A phenylalanine in a loop of the target, an IraD/Gp25-like domain-containing protein, stood out at this site, surrounded by side chains from the starting nanobody's framework, CDR1 and CDR2. Nothing here was measured: both the structures and the effects on binding came from computation.

Target sequence: MVTDANKETLGTGWSFPLRIDGRGGISTSRYDADIQESIRIILGTAKGERRMRPHFGCDIHTLIFAPNNATTWGLAAHYVEEALGWWEPRINVTEIDPQPDPEDASRLLINIKYVIKATNDARNLVYPFYLLPGRA

Starting nanobody: QVQLVESGGGLVQAGGSLRLSCAASGFTVSSNQFGWYRQAPGKQRELVAAILVGDRLKYADFVEGRFTISRGNAKNTVYLQMNSLSVEDTAVYYCATLLPLSWFEKEAYWGQGTQVTVSS

This is the structural model for those sequences.
């Protein structure tokens, strides 16, 4: 089946640098994979983290100290949409849906739906965002 | 081994000042984000101040300019300077950080806390 990515951790795309081989089949899947990798890099980078590009990244990392509540979820959606709009021009974001992880109170699962402009293909990606939970 | 140790709490009269310290071991303060939290009896733990990437600072509204968070590079320590203290500031104060556990997971680390008591 082709739905295995929706149950896996988002870390499955974290493996090694791309190996360029194969012919026509790689070009389409590589384009999609390159976009997914770009999205993960943009969202995983705090603004100011890269000295040569201090504006690159996402302000979602300012939320790591915030409570895991609806206000934080709304801010997370805003920051994700803003960052992808600035730094990933190959897509149009259609929906950002942050949901608390029912199995891990320190985690916010951000479902991102987007369309690839060049192919008009709809895609989705789940980005896990960790919050520093308050101690009981 | 990662460890955070708070110190500098104590008893102080209203209007007084304290400087809290959070000594870190097992990682470097200069490149990491920190939060100071407090918990008063019967209340939920709440953020007081945070120092983020690029030394961006955040303060809770109740701080009202009275507190300052900073890093001490030479001592691998994060500080919270607390001025103009009032009885409402009485709480246990904790520092905390979120560090990578693996390249796609993070883990929270908390200190043991230091008691701050403000008498009127």
């Amino acid at each position: 089946m082709v739905t295995d990515a929706n149950k896996e951790t988002l870390g499955t795309g974290w493996s090694f640098p791309l190996r360029i081989d194969g012919r026509g089949g790689i070009s389409t899947s590589r384009y999609d994979a390159d976009i997914q990798e770009s999205i993960r890099i943009i969202l995983g980078t705090a603004k100011g983290e890269r000295r040569m590009r201090p504006h690159f990244g996402c302000d979602i990392h300012t939320l790591i100290f915030a409570p895991n509540n609806a206000t934080t979820w709304g801010l997370a959606a805003h920051y994700v949409e803003e960052a992808l709009g600035w730094w990933e021009p190959r897509i149009n974001v259609t929906e950002i849906d942050p949901q608390p992880d029912p199995e891990d109170a320190s985690r916010l699962l951000i479902n991102i739906k987007y369309v690839i402009k060049a192919t008009n293909d709809a895609r989705n990606l789940v980005y896990p965002f960790y919050l520093l939970p308050g101690r009981a | 081994q990662v460890q955070l140790v708070e110190s500098g709490g104590g008893l102080v009269q209203a209007g007084g000042s304290l400087r809290l310290s959070c000594a870190a071991s097992g990682f470097t303060v200069s490149s990491n984000q920190f939060g100071w939290y407090r918990q008063a009896p019967g209340k939920q733990r709440e953020l007081v101040a945070a120092i983020l990437v690029g030394d961006r600072l955040k303060y809770a509204d109740f701080v009202e300019g009275r507190f300052t968070i900073s890093r001490g590079n030479a001592k691998n320590t994060v500080y919270l300077q607390m001025n103009s203290l009032s009885v409402e500031d009485t709480a246990v104060y904790y520092c905390a950080t979120l560090l990578p556990l693996s390249w796609f997971e993070k883990e929270a680390y908390w200190g043991q806390g230091t008691q701050v008591t403000v008498s009127s």

That residue was Phe65, numbering each chain sequentially rather than by an antibody scheme. Around it lay the binder's Gln33, Tyr37, Leu47, Ala50 and Leu52, while the binder's Leu98 reached across target Ile64, Tyr130 and Leu132. Each candidate was made from the best design so far, the template.

The first candidate combined W103D, E105V and A108P in CDR3, and its predicted effect was positive. Glu105 had only grazed target Tyr130, whereas valine settled against Tyr127, Pro128 and Tyr130, a patch of rings that plausibly suited it better than a carboxylate. Pro108 also met Tyr130, and Asp103 just reached target Arg40.

The nanobody shifted as well. Its Gln33 hydrogen-bonded to the backbone of target His61, its Phe104 backbone bonded to target Tyr127, and its Lys106 paired with target Glu49, while its Arg56 gave up a salt bridge to target Asp59. No single mutation could be credited, and all three entered the template.

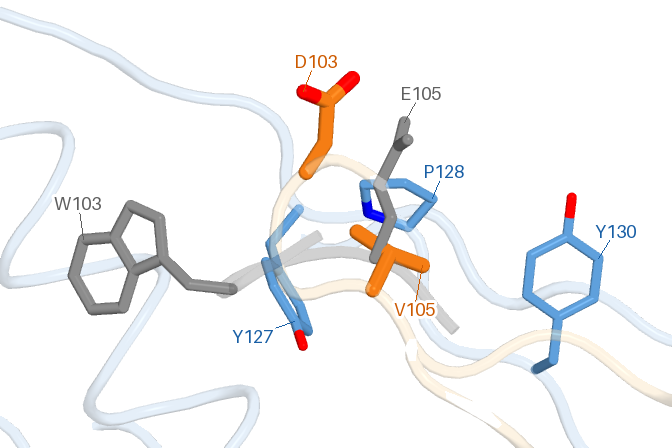
E105V and W103D near target Tyr127, Pro128 and Tyr130, with the old binder laid onto the new pose, old side chains gray, new ones orange and target residues blue. Dashes in these pictures mark polar contacts in a single prediction; the discussion ignores those that don't recur across predictions.

Q33S in CDR1, with F104Y and K106G in CDR3, gave a large predicted loss. Serine kept contact with target Phe65 but lost Ile64 and the bond to His61, and glycine could not replace the lysine's salt bridge to target Glu49. Tyr104 lay against target Arg40 and Pro128, without the backbone bond to Tyr127. Any of these changes could have contributed.

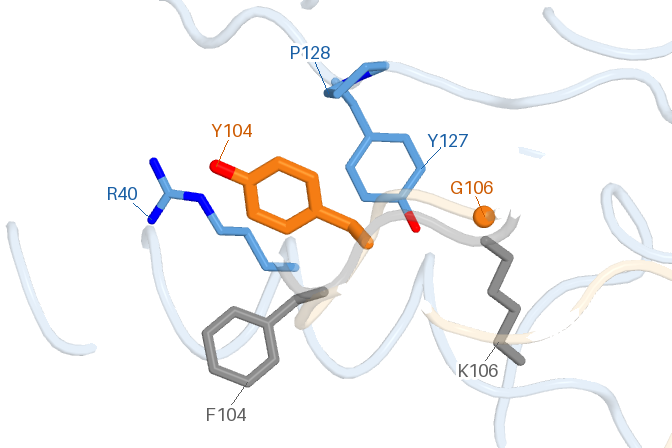
F104Y and K106G with target Arg40, Tyr127 and Pro128, the old binder superposed on the new pose.

F34D, in CDR1, made a far poorer predicted binder. Phe34 had scarcely touched target Phe65, yet the mutant could not be placed reliably on the target. This position usually faces the nanobody's core, so a buried charge may have disturbed the support for CDR1.

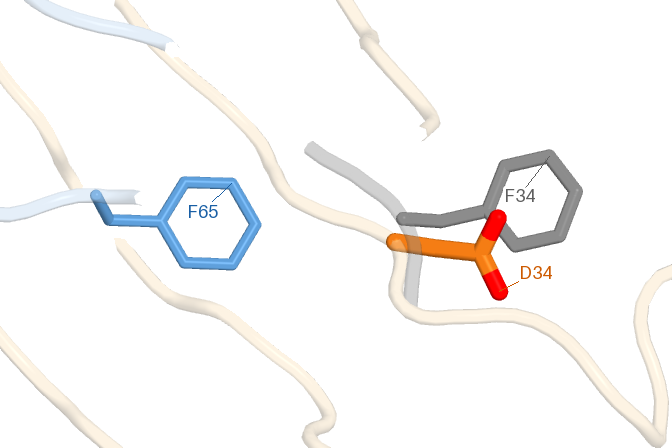
F34D beside target Phe65.

For K58L in CDR2, with L98N and E107P in CDR3, the predicted effect was strongly negative, and no dependable pose emerged. Leu98 had rested on target Ile64 and Leu132, and Glu107 on target Tyr130, while Lys58 only brushed Phe65. A polar amide in a greasy patch or a proline constraining the loop could have been responsible, but the mutations were not separated.

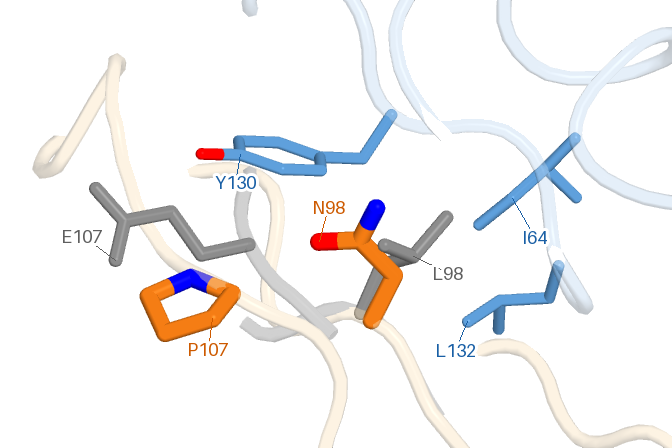
L98N and E107P with target Ile64, Tyr130 and Leu132.

L98M alone left predicted binding essentially unchanged. Methionine kept the leucine's contacts with target Ile64 and Leu132 and extended to Tyr130 and Leu131. Either hydrophobic side chain apparently served, and the template retained leucine.

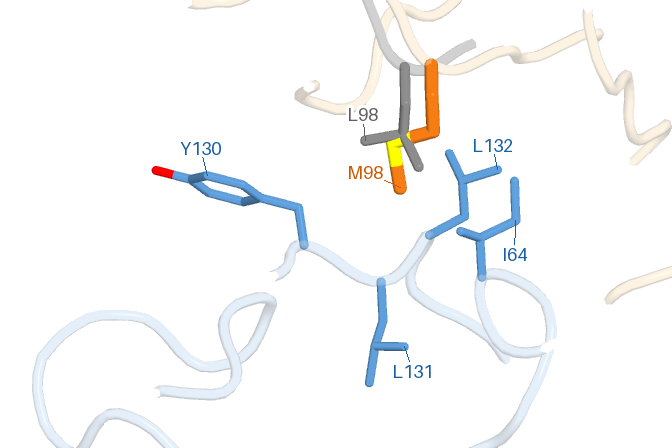
L98M among target Ile64, Tyr130, Leu131 and Leu132.

Next door, T97M brought a large predicted loss. Threonine had made only glancing contact with target Leu132, and the mutant's placement was uncertain. The contacts did not explain this, though a longer side chain might have crowded the base of CDR3.

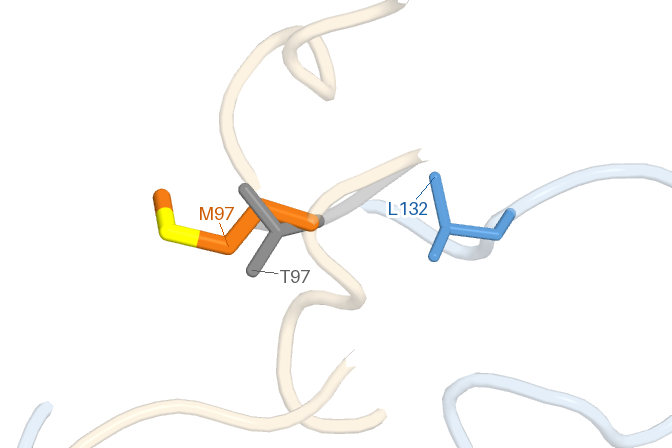
T97M near target Leu132, the variant laid onto the earlier design's pose.

The V105L candidate was a much poorer predicted binder. Valine had fitted against target Tyr127, Pro128 and Tyr130, but leucine held only Pro128. Since both are hydrophobic, the patch seemed to select for shape, preferring the compact, beta-branched side chain.

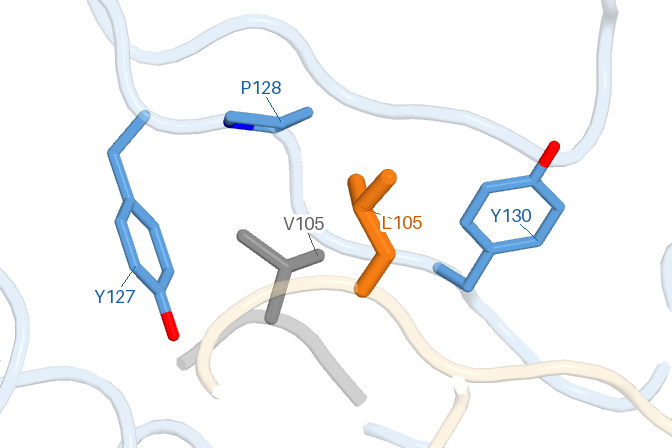
V105L with target Tyr127, Pro128 and Tyr130.

L52Y, in CDR2, produced a predicted gain. Leucine had contacted target Phe65, and tyrosine covered Thr62 too, while the binder's neighboring Val53 came against target Gly48. The broader ring probably filled this edge of the interface more completely. Tyr52 was carried forward.

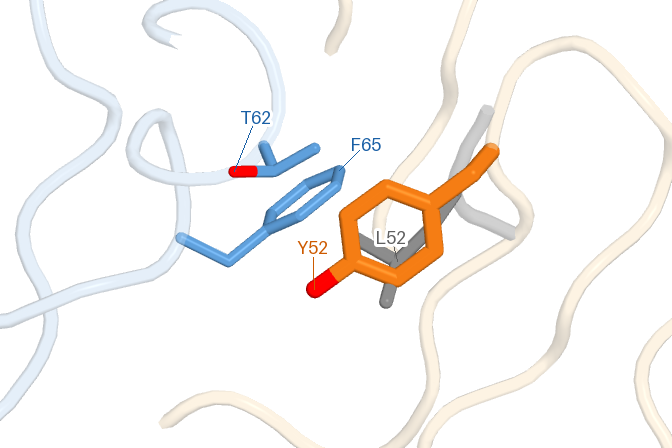
L52Y beside target Thr62 and Phe65.

V53L, F104Y and E107L together made a better predicted binder. Tyr104 preserved the phenylalanine's packing against target Arg40 and Ile41 and its backbone bond to Tyr127, and added a hydrogen bond to target Glu37, a natural partner for a hydroxyl. Leu53 touched target Glu49 instead of Gly48, and Leu107 lay on target Tyr130 as the glutamate had. The new bond was an attractive explanation, though never isolated. All three mutations joined the template.

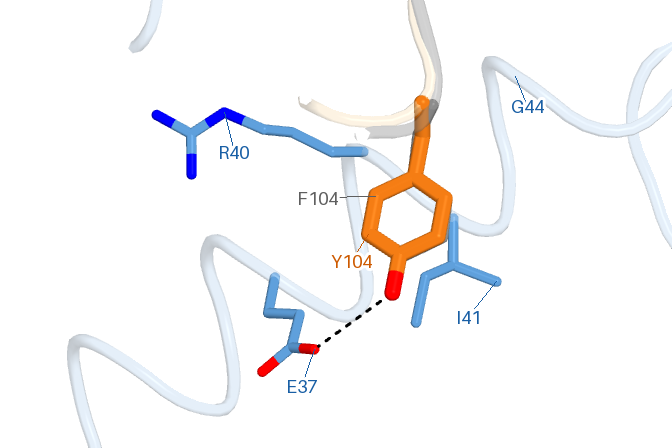
F104Y with target Glu37, Arg40, Ile41 and Gly44.

The predicted effect of G54N, P100R and K106H was negative. Lys106 had paired with target Glu49 and leaned on His61, whereas histidine only skimmed that area, and the binder's Val105 lost target Tyr127. Arg100 made its own salt bridge to Glu49 and bonded to the backbone of target Gly44, evidently without compensating. Position 54 stayed clear of the target.

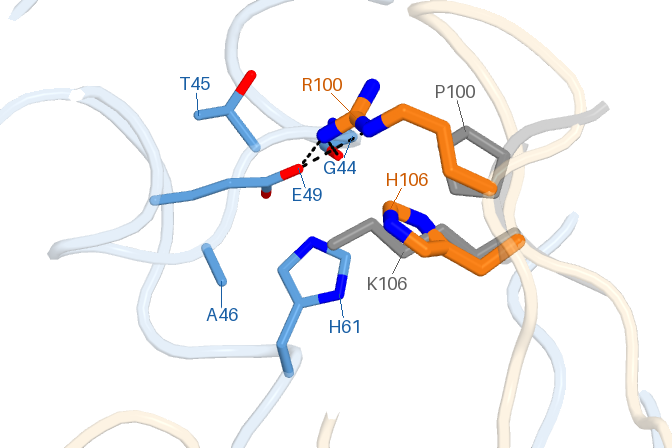
K106H and P100R near target Gly44, Glu49 and His61.

Combining Q33S, L53R and K106H led to a large predicted loss. The pose shifted, and none of the new side chains held a steady contact, so their predecessors' links to target His61, Ile64, Phe65 and Glu49 disappeared. The backbone hydrogen bond between binder Arg45 and target Arg135 also went. Removing the glutamine and lysine together may have left the pose poorly anchored.

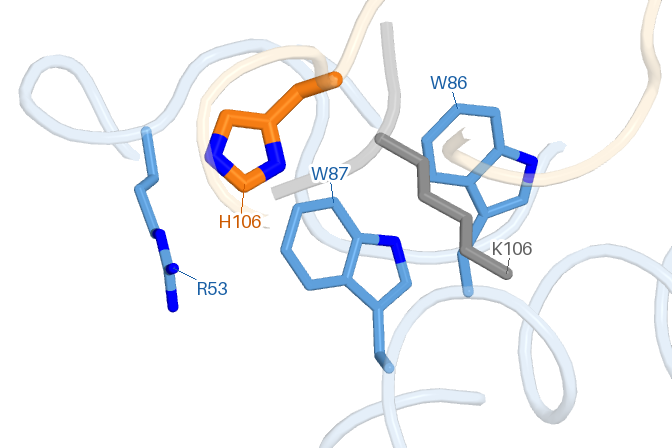
K106H with target Arg53, Trp86 and Trp87, the old binder laid onto the new pose.

K106H by itself gave a poorer predicted binder. Histidine still lay against target His61 and found a hydrogen bond to the Gly44 backbone, but the salt bridge to Glu49 was gone. Histidine is shorter than lysine and mostly neutral, which suggested that this position needed a positive charge with enough reach.

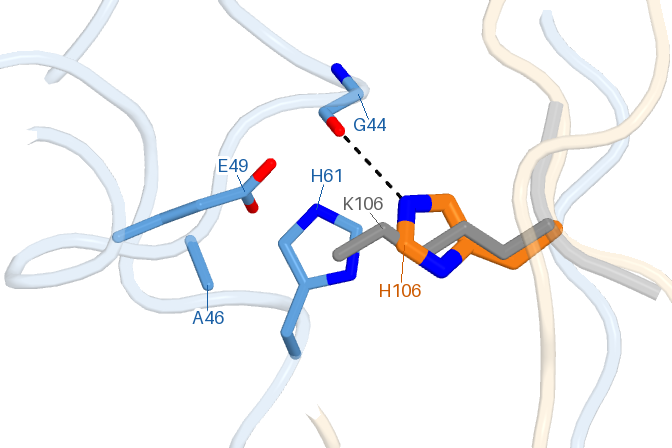
K106H among target Gly44, Ala46, Glu49 and His61.

Y52L and Y104F, both reversions, were combined with K106F, and the predicted effect was strongly negative. Leu52 lost target Thr62, Phe104 lost target Glu37, and Phe106 kept target His61 but could not pair with Glu49. This agreed with the earlier candidates, although each mutation's share remained unknown.

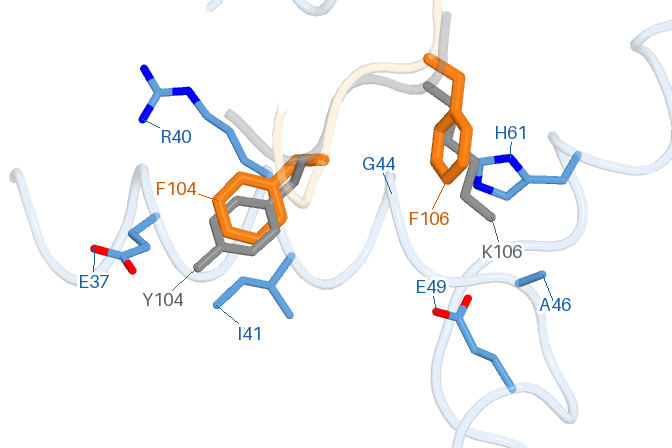
Y104F and K106F with target Glu37, Arg40, Ile41, Glu49 and His61.

On its own, Q33S caused a large predicted loss. Serine still touched target Phe65 but reached neither Ile64 nor the His61 backbone. Contacts elsewhere also lapsed, including binder Arg45 with target Arg135 and binder Leu98 with target Tyr130. Glutamine's length and amide seemed to hold the wider interface in register, and its removal could have accounted for much of the loss in both combinations containing Q33S.

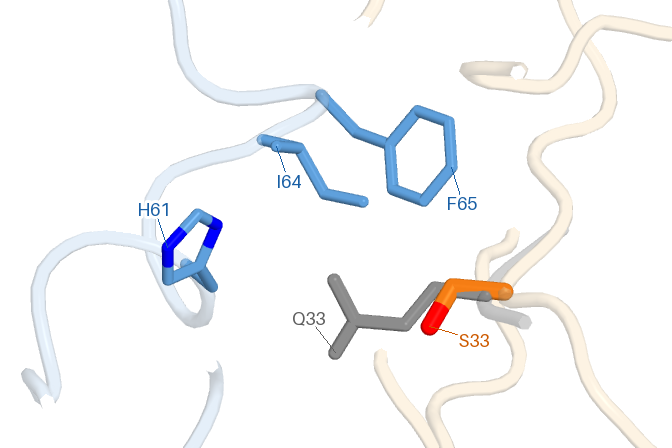
Q33S beside target His61, Ile64 and Phe65.

With L53R, P100R and L101G, the predicted effect was about neutral. Arg53 lay against target Gly48 rather than Glu49, Arg100 formed a salt bridge to Glu49 where proline had made no steady contact, and position 101 remained off the target. Another cation perhaps added little with the binder's Lys106 already present. The template stayed as it was.

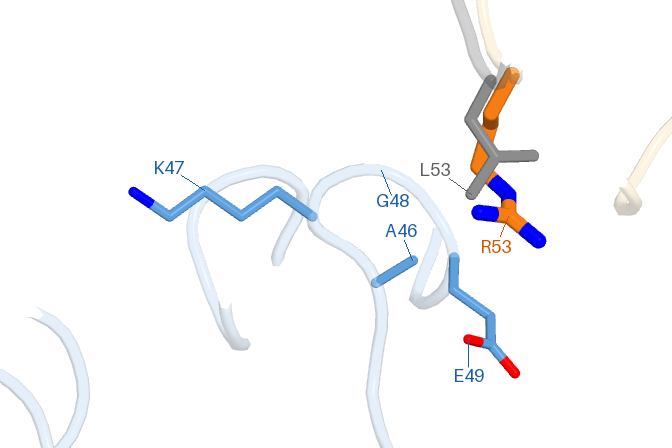
L53R near target Ala46, Lys47, Gly48 and Glu49.

The best design overall was therefore the ninth candidate, carrying L52Y, V53L, W103D, F104Y, E105V, E107L and A108P. It was a far better predicted binder than the starting nanobody, and its interface was modelled with confidence.

Final sequence: QVQLVESGGGLVQAGGSLRLSCAASGFTVSSNQFGWYRQAPGKQRELVAAIYLGDRLKYADFVEGRFTISRGNAKNTVYLQMNSLSVEDTAVYYCATLLPLSDYVKLPYWGQGTQVTVSS

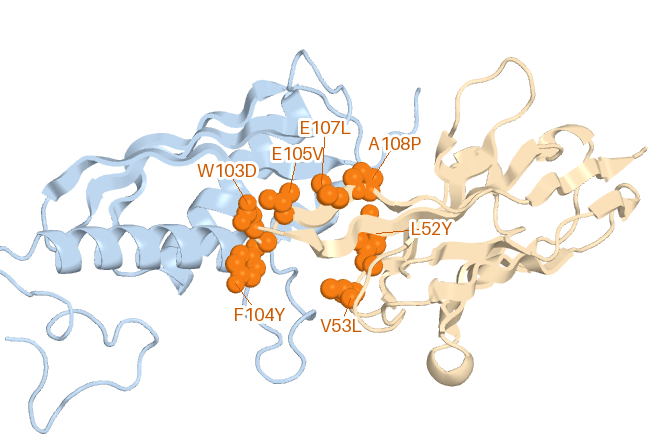
The final complex, with the target pale blue, the binder pale orange and side chains that differ from the start as orange spheres.

The predictions favored close hydrophobic packing held in place by well-positioned polar groups. On the binder, that meant glutamine at 33 to reach the backbone of target His61, lysine at 106 to pair with target Glu49, and a compact valine at 105 against target Tyr127, Pro128 and Tyr130. Tyrosine was preferred at 52, over target Thr62 and Phe65, while either leucine or methionine at 98 covered target Ile64 and Leu132. Tyr104 facing target Glu37, and Leu107 and Pro108 on target Tyr130, were supported only in combinations. The framework's Tyr37, Arg45, Leu47 and Trp110 also made contacts but were never varied.

The predictions argued against shortening Gln33, removing the charge at 106 or enlarging Val105, and showed no benefit in the combinations that offered target Glu49 an arginine at 100. They also favored keeping the binder's Phe34 and Thr97, which hardly met the target but probably supported the loops that did.